The site on this target, a response regulatory domain-containing protein from the Cyanobacteriota/Melainabacteria group, poses a mixed chemical problem. It presents a strand edge with backbone groups available for hydrogen bonding, and two helices where hydrophobic side chains lie among charged ones. A binder has to cover the greasy surface while accommodating the polar groups.

Target sequence: MASILIIDDSAVQRVILRKILEKEGHDIIGDSSSGQDAIKLYKETKPDIVILDIVLYDANGIAILDELMNYDKQANVIMCSCTALRNVIAESIQLGAKGFMVKPVKSHLLLKTINKIMETNKSINESKNIS

Starting binder, a nanobody (VHH): QVQLQESGGGLVQAGGSLRLSCAASGTIDMIIYEGWYRQAPGKERELVASINGLGIIDYADSVKGRFTISRDNAKNTVYLQMNSLKPEDTAVYYCAVTPLRGGVFIASELYWGQGTQVTVSS

The two are predicted to dock like this:
Amino acid sequence: MASILIIDDSAVQRVILRKILEKEGHDIIGDSSSGQDAIKLYKETKPDIVILDIVLYDANGIAILDELMNYDKQANVIMCSCTALRNVIAESIQLGAKGFMVKPVKSHLLLKTINKIMETNKSINESKNIS
Amino acid sequence: QVQLQESGGGLVQAGGSLRLSCAASGTIDMIIYEGWYRQAPGKERELVASINGLGIIDYADSVKGRFTISRDNAKNTVYLQMNSLKPEDTAVYYCAVTPLRGGVFIASELYWGQGTQVTVSS
């Protein structure tokens, strides 16, 4: 189970993501159509995962990713995009994104991505507690 | 499934050179991260060299100036040119990639080759 913040200016996309994620027991603790709200919402909700669209009507999602990662180096951001451009994906990862998905988002791949991120976080936390 | 095939390892005298190749095949949309790692007996696997989708290259300090990573995206192949080899470079060398597959990339999901032995004699 993970707490999830969704930033995507498509109402249809937000509904699709919410249905997939809530069916699997994840908690959508915030969603917004506005990239300019992203940092404020991140601070308020402290999500385990942010699903962030690259193209937003009011912002560049890559710039929002950079801002989130500068605020919280531990932020887990999954980028979403309509296209799979090598340089865009590579820039997202260089900035700290933990995942990238090309729309339309397939439910089993979204869920796999979330599970992998949450497994990695658990392993890191257990190592710190032991040492 | 992603499959990686390393080649180019072997036995070489100190000061010699080897060129490793790693060919990726399987269900891959594109490769975003490629790296070479090595593991000597009884030691942890360590990063040797990496290249990302922006072309940014990183080398371990112990190999800087001696090793060169490069890639051929058309062939899904990454190379490691190893010059001025030292006995300390003796290890099994693994290539690793992180691909976009089925429209999804997961940063923590590395796919590994089987490894190729490099042995440097004095």

Residues are numbered sequentially along each chain, not by an antibody scheme. All structures and effects on binding here are computational predictions, not measurements. Each step changes the binder, starting from the working design (the best so far), and is compared with that design.

## Step 1: CDR3

Consider G103V + E109D. Binder G103 forms a backbone hydrogen bond with target V102, and binder E109 forms salt bridges with target K112 and K116. Does predicted binding rise, fall or hold?

Result: It falls sharply, and no reliable complex emerges. Valine may crowd the strand pairing, or the shorter aspartate may miss the lysines. The starting design stays.

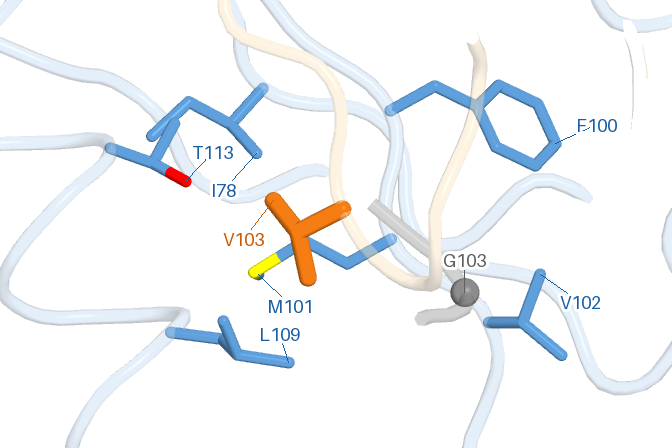
G103V overlaid on the earlier pose near target M101 and V102, with the old side chain gray, the new one orange and target residues blue. These views use one predicted model apiece and draw its polar contacts as dashes; the text follows the consensus of the predictions, so the two can differ.

## Step 2: CDR1 and CDR3

Binder I32 rests on target I89 and A90, and binder I106 lies against target K112, T113 and K116. Does predicted binding rise after I32F + I106V?

Result: No, it falls, and the binder's placement becomes uncertain. Phenylalanine may be too bulky, or valine may cover too little of the helix.

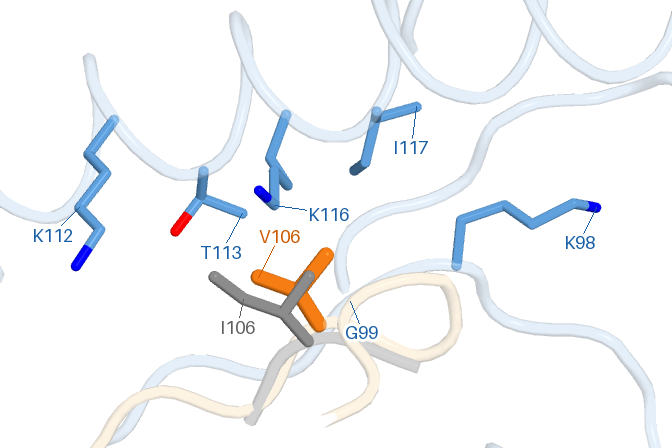
I106V beside target K112, T113 and K116.

## Step 3: CDR3

Binder A107 touches target K98 and pairs with its backbone, while binder E109 bridges two target lysines. Is predicted binding lost with A107D + E109W?

Result: Yes, it declines steeply, with no dependable pose. Tryptophan cannot form the salt bridges, and aspartate may fit the strand edge poorly.

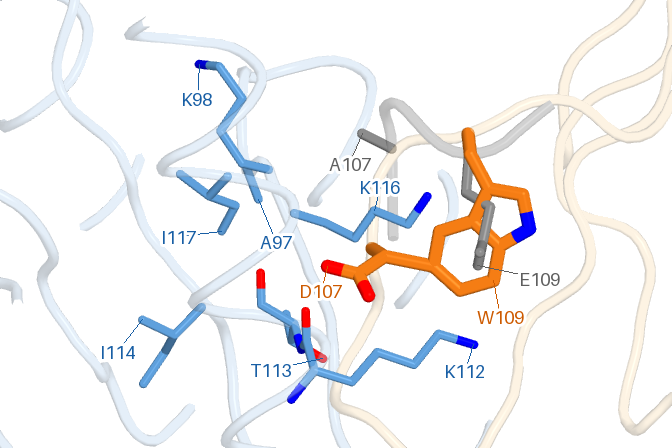
A107D + E109W overlaid on the earlier pose near target K98, K112 and K116.

## Step 4: All three loops

Consider I32D + L54W + G103L. Binder I32 contacts target I89 and A90, binder L54 spans target N87, A90, E91 and Q94, and binder G103 pairs with target V102. Which way does predicted binding move?

Result: Far down, and the model cannot settle on a pose. A charge on hydrophobic surface or either bulkier side chain could be responsible.

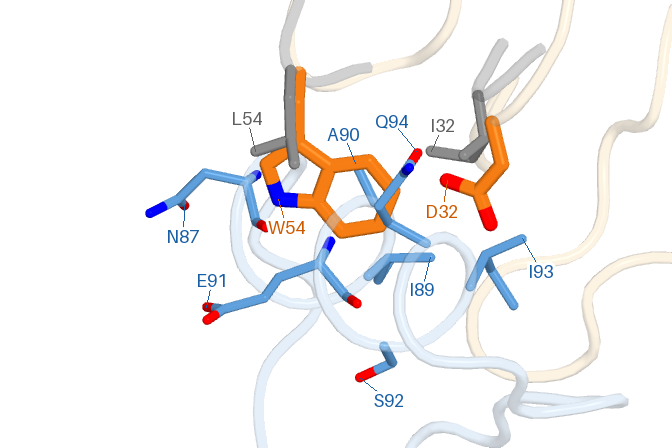
I32D + L54W overlaid on the earlier pose near target I89, A90, E91 and Q94.

## Step 5: CDR2 and CDR3

Binder G53 grazes target R86 and A90, and binder L54 spans four residues of that helix. Binder F105 contacts target I93 and pairs with the target F100 backbone. Determine whether predicted binding rises after G53I + L54I + F105Y.

Result: No, it stays about flat. I53 settles against target R86 and A90, and Y105 adds packing on target G99 and F100, but I54 reaches only target A90. CDR1 gains contacts with target I89 and I93 but loses those with A84 and R86. Gains and losses seem to cancel, and the changes are not kept.

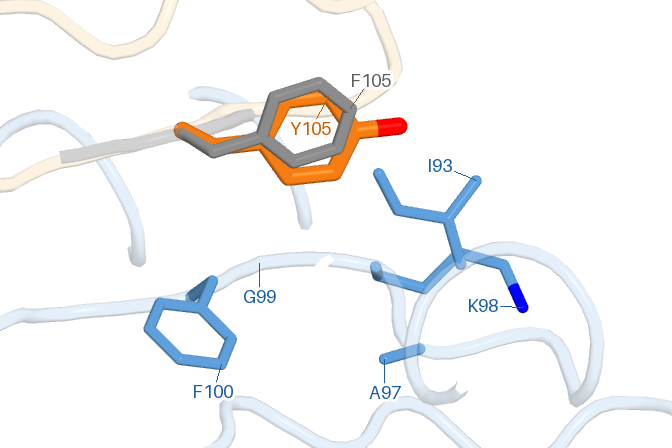
F105Y beside target I93, G99 and F100.

## Step 6: Position 107

Binder A107 sits against target K98, backbone bonded to backbone. Is predicted binding lost with A107L?

Result: Yes, it drops greatly, leaving no trustworthy pose. Together with the aspartate in step 3, this suggests room for only a small side chain.

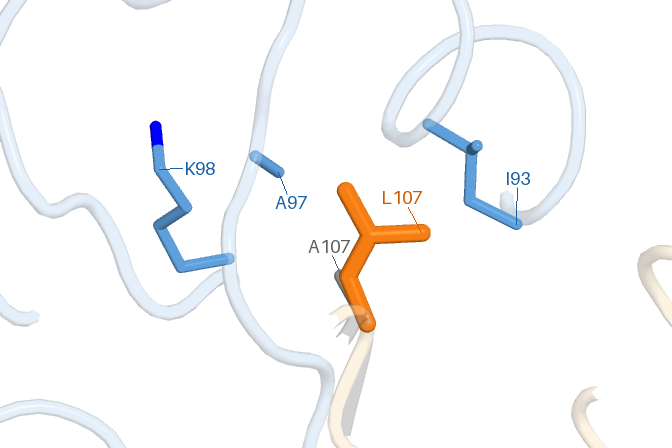
A107L beside target I93, A97 and K98.

## Step 7: Position 103

Consider G103M, at the glycine that hydrogen-bonds to target V102. Does it raise, lower or preserve predicted binding?

Result: It lowers it severely, and the pose is unresolved. Designs with valine or leucine here fared similarly, so the pairing probably needs glycine's small size or backbone freedom.

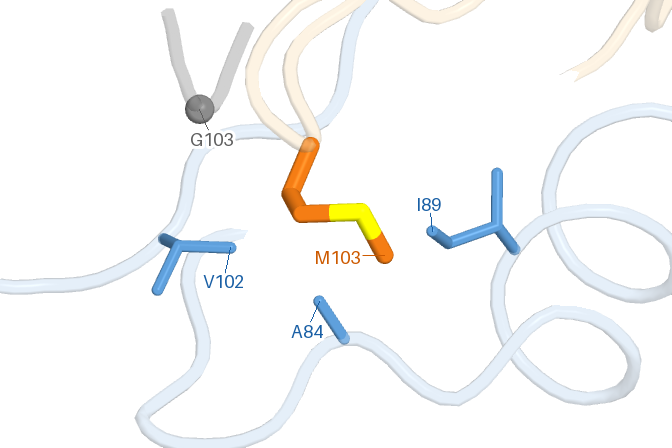
G103M near target A84, I89 and V102.

## Step 8: CDR1 and CDR3

Binder M30 lies on target A84 and R86, binder I32 on target I89 and A90, and binder S108 hydrogen-bonds to target T120. Does predicted binding rise after M30E + I32D + S108N?

Result: No, it falls a long way, with no convincing complex. Two carboxylates would be costly to bury against the helix, though no single change can be blamed.

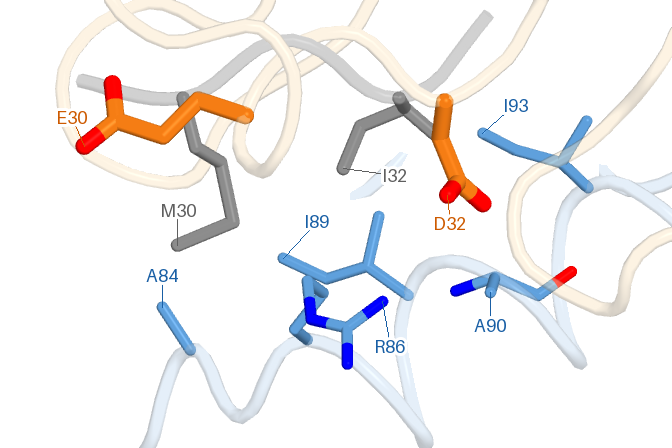
M30E + I32D near target A84, R86, I89 and A90.

## Step 9: CDR1 and CDR3

The backbone of binder I31 bonds to target R86, and the ring of binder F105 covers target I93. Is predicted binding lost with I31Q + F105H?

Result: Yes, it declines heavily, and the placement is unreliable. Both changes add polarity; histidine may be a poor partner for target I93, or glutamine may unsettle CDR1.

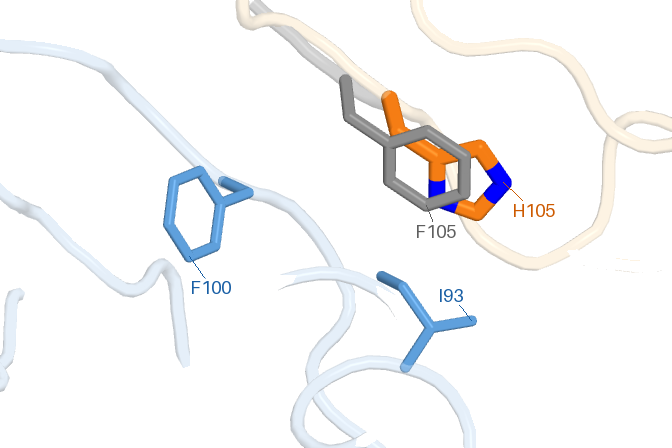
F105H beside target I93 and F100.

## Step 10: Position 98

Consider T98R. Binder T98, near the start of CDR3, makes no lasting contact with the target. Does predicted binding rise, fall or hold?

Result: It rises, and T98R enters the working design. The arginine makes no lasting contact either, so contacts do not explain the gain. It may support the loop's shape.

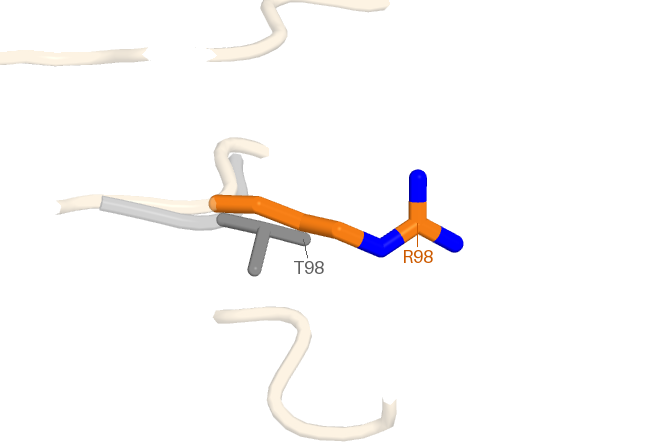
T98R, with no target residue near enough to draw.

## Step 11: CDR2 and CDR3

Binder G53 skims target R86, N87 and A90. Binder F105 now touches target I89 and I93, and binder E109 bridges to target K112. Determine whether predicted binding rises after G53W + F105Y + E109M.

Result: No, it falls sharply, without a credible pose. Tyrosine was tolerated in step 5, so the bulky tryptophan and the lost salt bridge are likelier causes.

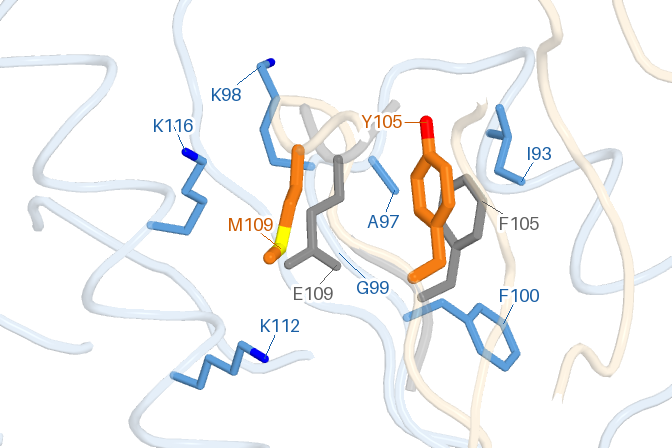
F105Y + E109M near target I93, F100, K112 and K116.

## Step 12: Position 54

Binder L54 currently contacts target N87, A90 and E91. Is predicted binding lost with L54M?

Result: No, it is roughly preserved. Methionine keeps those contacts and reaches target Q94, while binder framework residue N73 meets target R86. The two hydrophobic side chains appear interchangeable, and the working design keeps leucine.

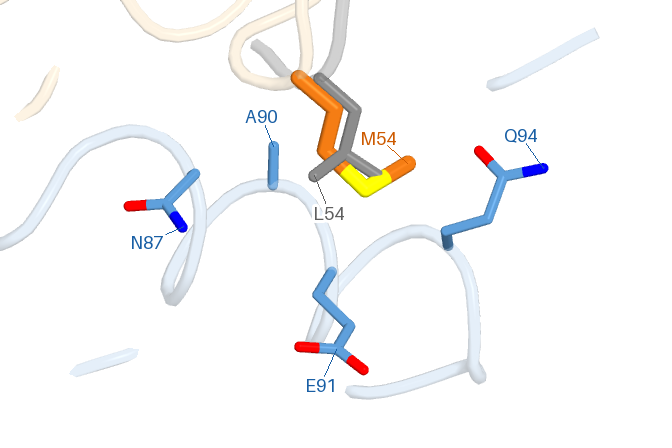
L54M beside target N87, A90, E91 and Q94.

## Step 13: CDR2 and CDR3

Consider L54M + F105L + L110Q. Binder L54 lies along target N87, A90 and E91, binder F105 covers target I89 and I93, and binder L110 has no stable target contact. What happens to predicted binding?

Result: It rises, and all three changes are carried forward. M54 adds target Q94. L105 gives up target I89 but keeps I93 and the backbone bond to F100, while Q110 stays off the interface. Since L54M alone was neutral, the gain probably involves the other changes, though the contacts do not show how.

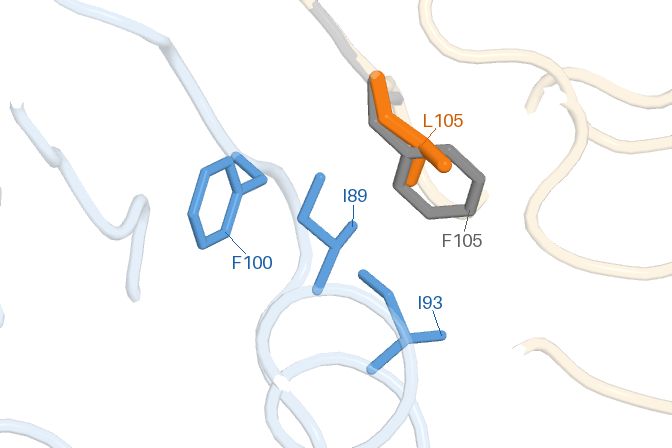
F105L near target I89, I93 and F100.

## Step 14: Position 54

Binder M54 stretches across target N87, A90, E91 and Q94. Does predicted binding rise after M54I?

Result: No, it falls, even though binder R71 is no longer close to the like charge of target R86. Isoleucine touches only target A90, as in step 5, where other changes may have compensated. Branching near the backbone probably limits its reach.

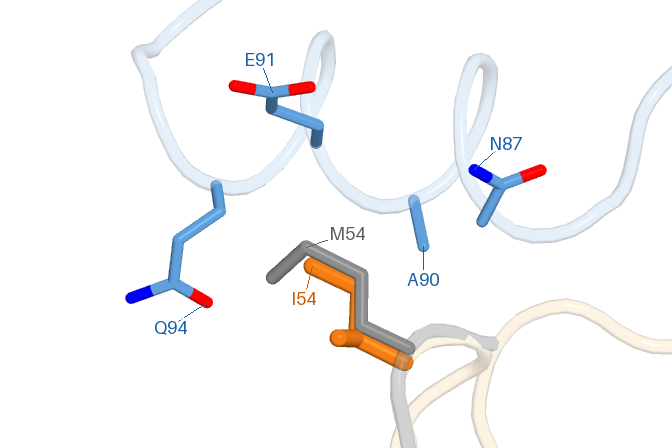
M54I beside target N87, A90, E91 and Q94.

## Step 15: Position 54

The working design retains M54, lying over target N87, A90, E91 and Q94. Is predicted binding lost with M54E?

Result: Yes, it declines. Glutamate packs only against target N87 and brings a negative charge near target E91. Repulsion and lost hydrophobic contact are the likely costs.

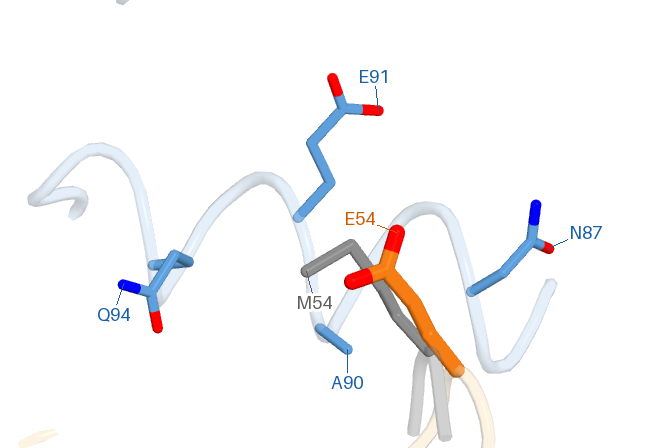
M54E beside target N87, A90, E91 and Q94.

## Step 16: Position 56

Consider I56L, where binder I56 only brushes target Q94. Does it raise, lower or preserve predicted binding?

Result: It roughly preserves it, and is not kept. Leucine makes no persistent contact, suggesting a peripheral position. Binder R71 again parts from target R86, without evident benefit.

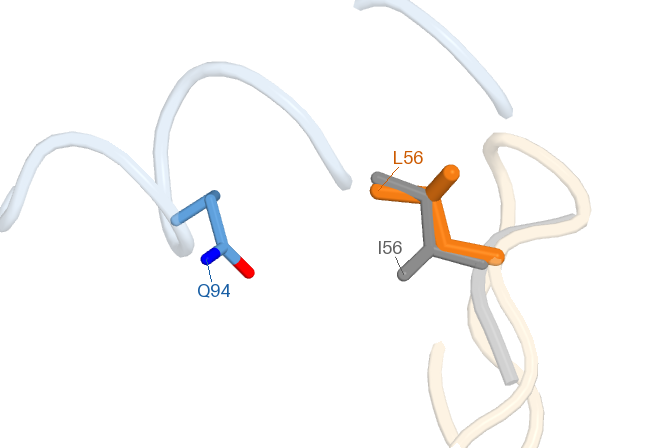
I56L near target Q94.

## Step 17: CDR1 and CDR3

Binder I32 now contacts target R86, I89 and A90. Binder G102 lightly touches target K106 and L109, and binder G103 pairs with target V102. Determine whether predicted binding rises after I32Y + G102F + G103V.

Result: No, it falls steeply, and no firm pose remains. Given step 7, replacing G103 could be enough, though either new ring may also crowd the interface.

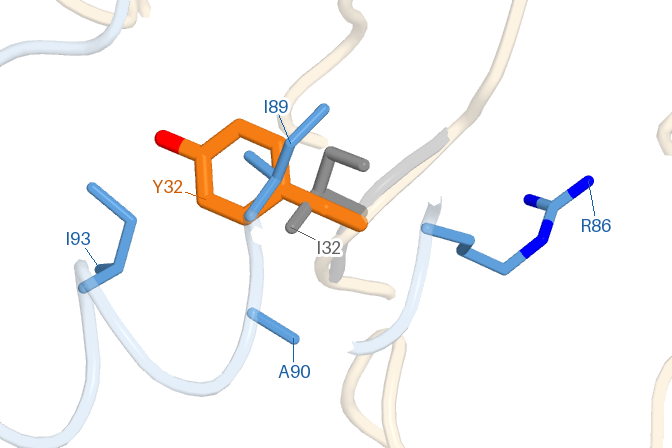
I32Y overlaid on the earlier pose near target R86, I89, A90 and I93.

## Step 18: CDR1

Binder I31 bonds to target R86 through its backbone, and binder E34 has no consistent target contact. Is predicted binding lost with I31V + E34Y?

Result: No, it is gained, and both changes are kept. V31 retains the backbone bond, Y34 makes no steady contact, and binder R71 no longer sits near target R86. Eased repulsion may help, but that separation brought no gain in steps 14 and 16, so the cause remains uncertain.

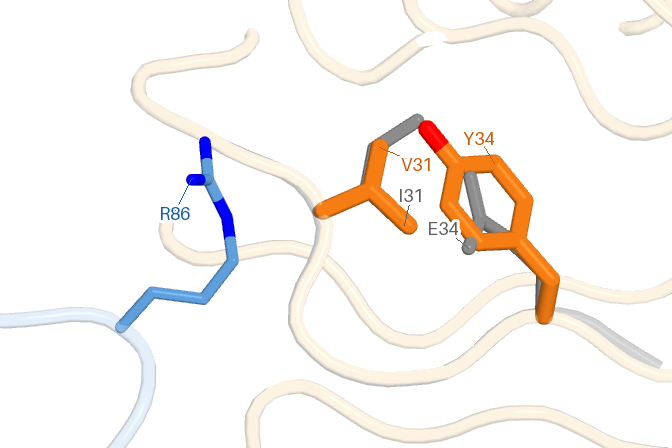
I31V + E34Y, shown with target R86.

## What this target wants

The best design combines I31V + E34Y + L54M + T98R + F105L + L110Q. It has a confidently modelled interface and is predicted to bind far better than the start.

Final sequence: QVQLQESGGGLVQAGGSLRLSCAASGTIDMVIYYGWYRQAPGKERELVASINGMGIIDYADSVKGRFTISRDNAKNTVYLQMNSLKPEDTAVYYCAVRPLRGGVLIASEQYWGQGTQVTVSS

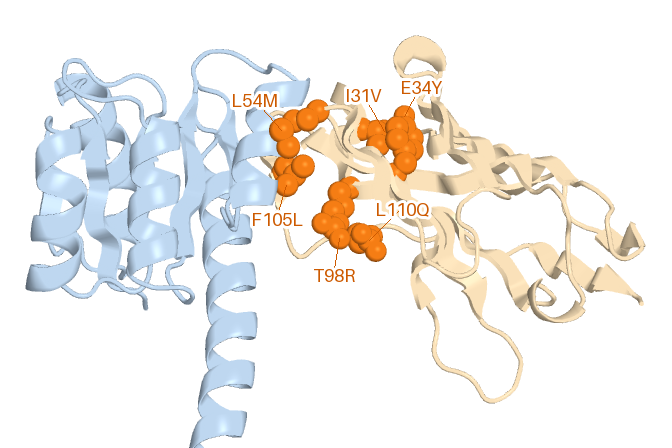
The whole final complex, with the target pale blue, the binder pale orange and the changed side chains as orange spheres.

The predictions favor a CDR3 that pairs with the target's strand edge, with binder positions 103, 105 and 107 bonding to the backbones of target V102, F100 and K98. They favor glycine at binder 103, alanine at 107, and a largely nonpolar residue such as leucine at 105, over target I93. Binder V104 covers target M101 and L109, while binder I106 and E109 meet the lysine-bearing helix through packing and a salt bridge. Every design that replaced I106 or E109 fared worse, though always with other changes.

On the helix running from target R86 to Q94, the predictions favor hydrophobic cover from binder M30, I32 and methionine or leucine at 54. Hydrogen bonds from the binder V31 backbone and N52 hold its two ends.

The models disfavor bulk at binder 103 and 107, isoleucine or glutamate at 54 and, less certainly, acidic or aromatic residues at 32. Positions outside the interface also deserve attention, since every predicted gain includes a change at a residue with no steady target contact.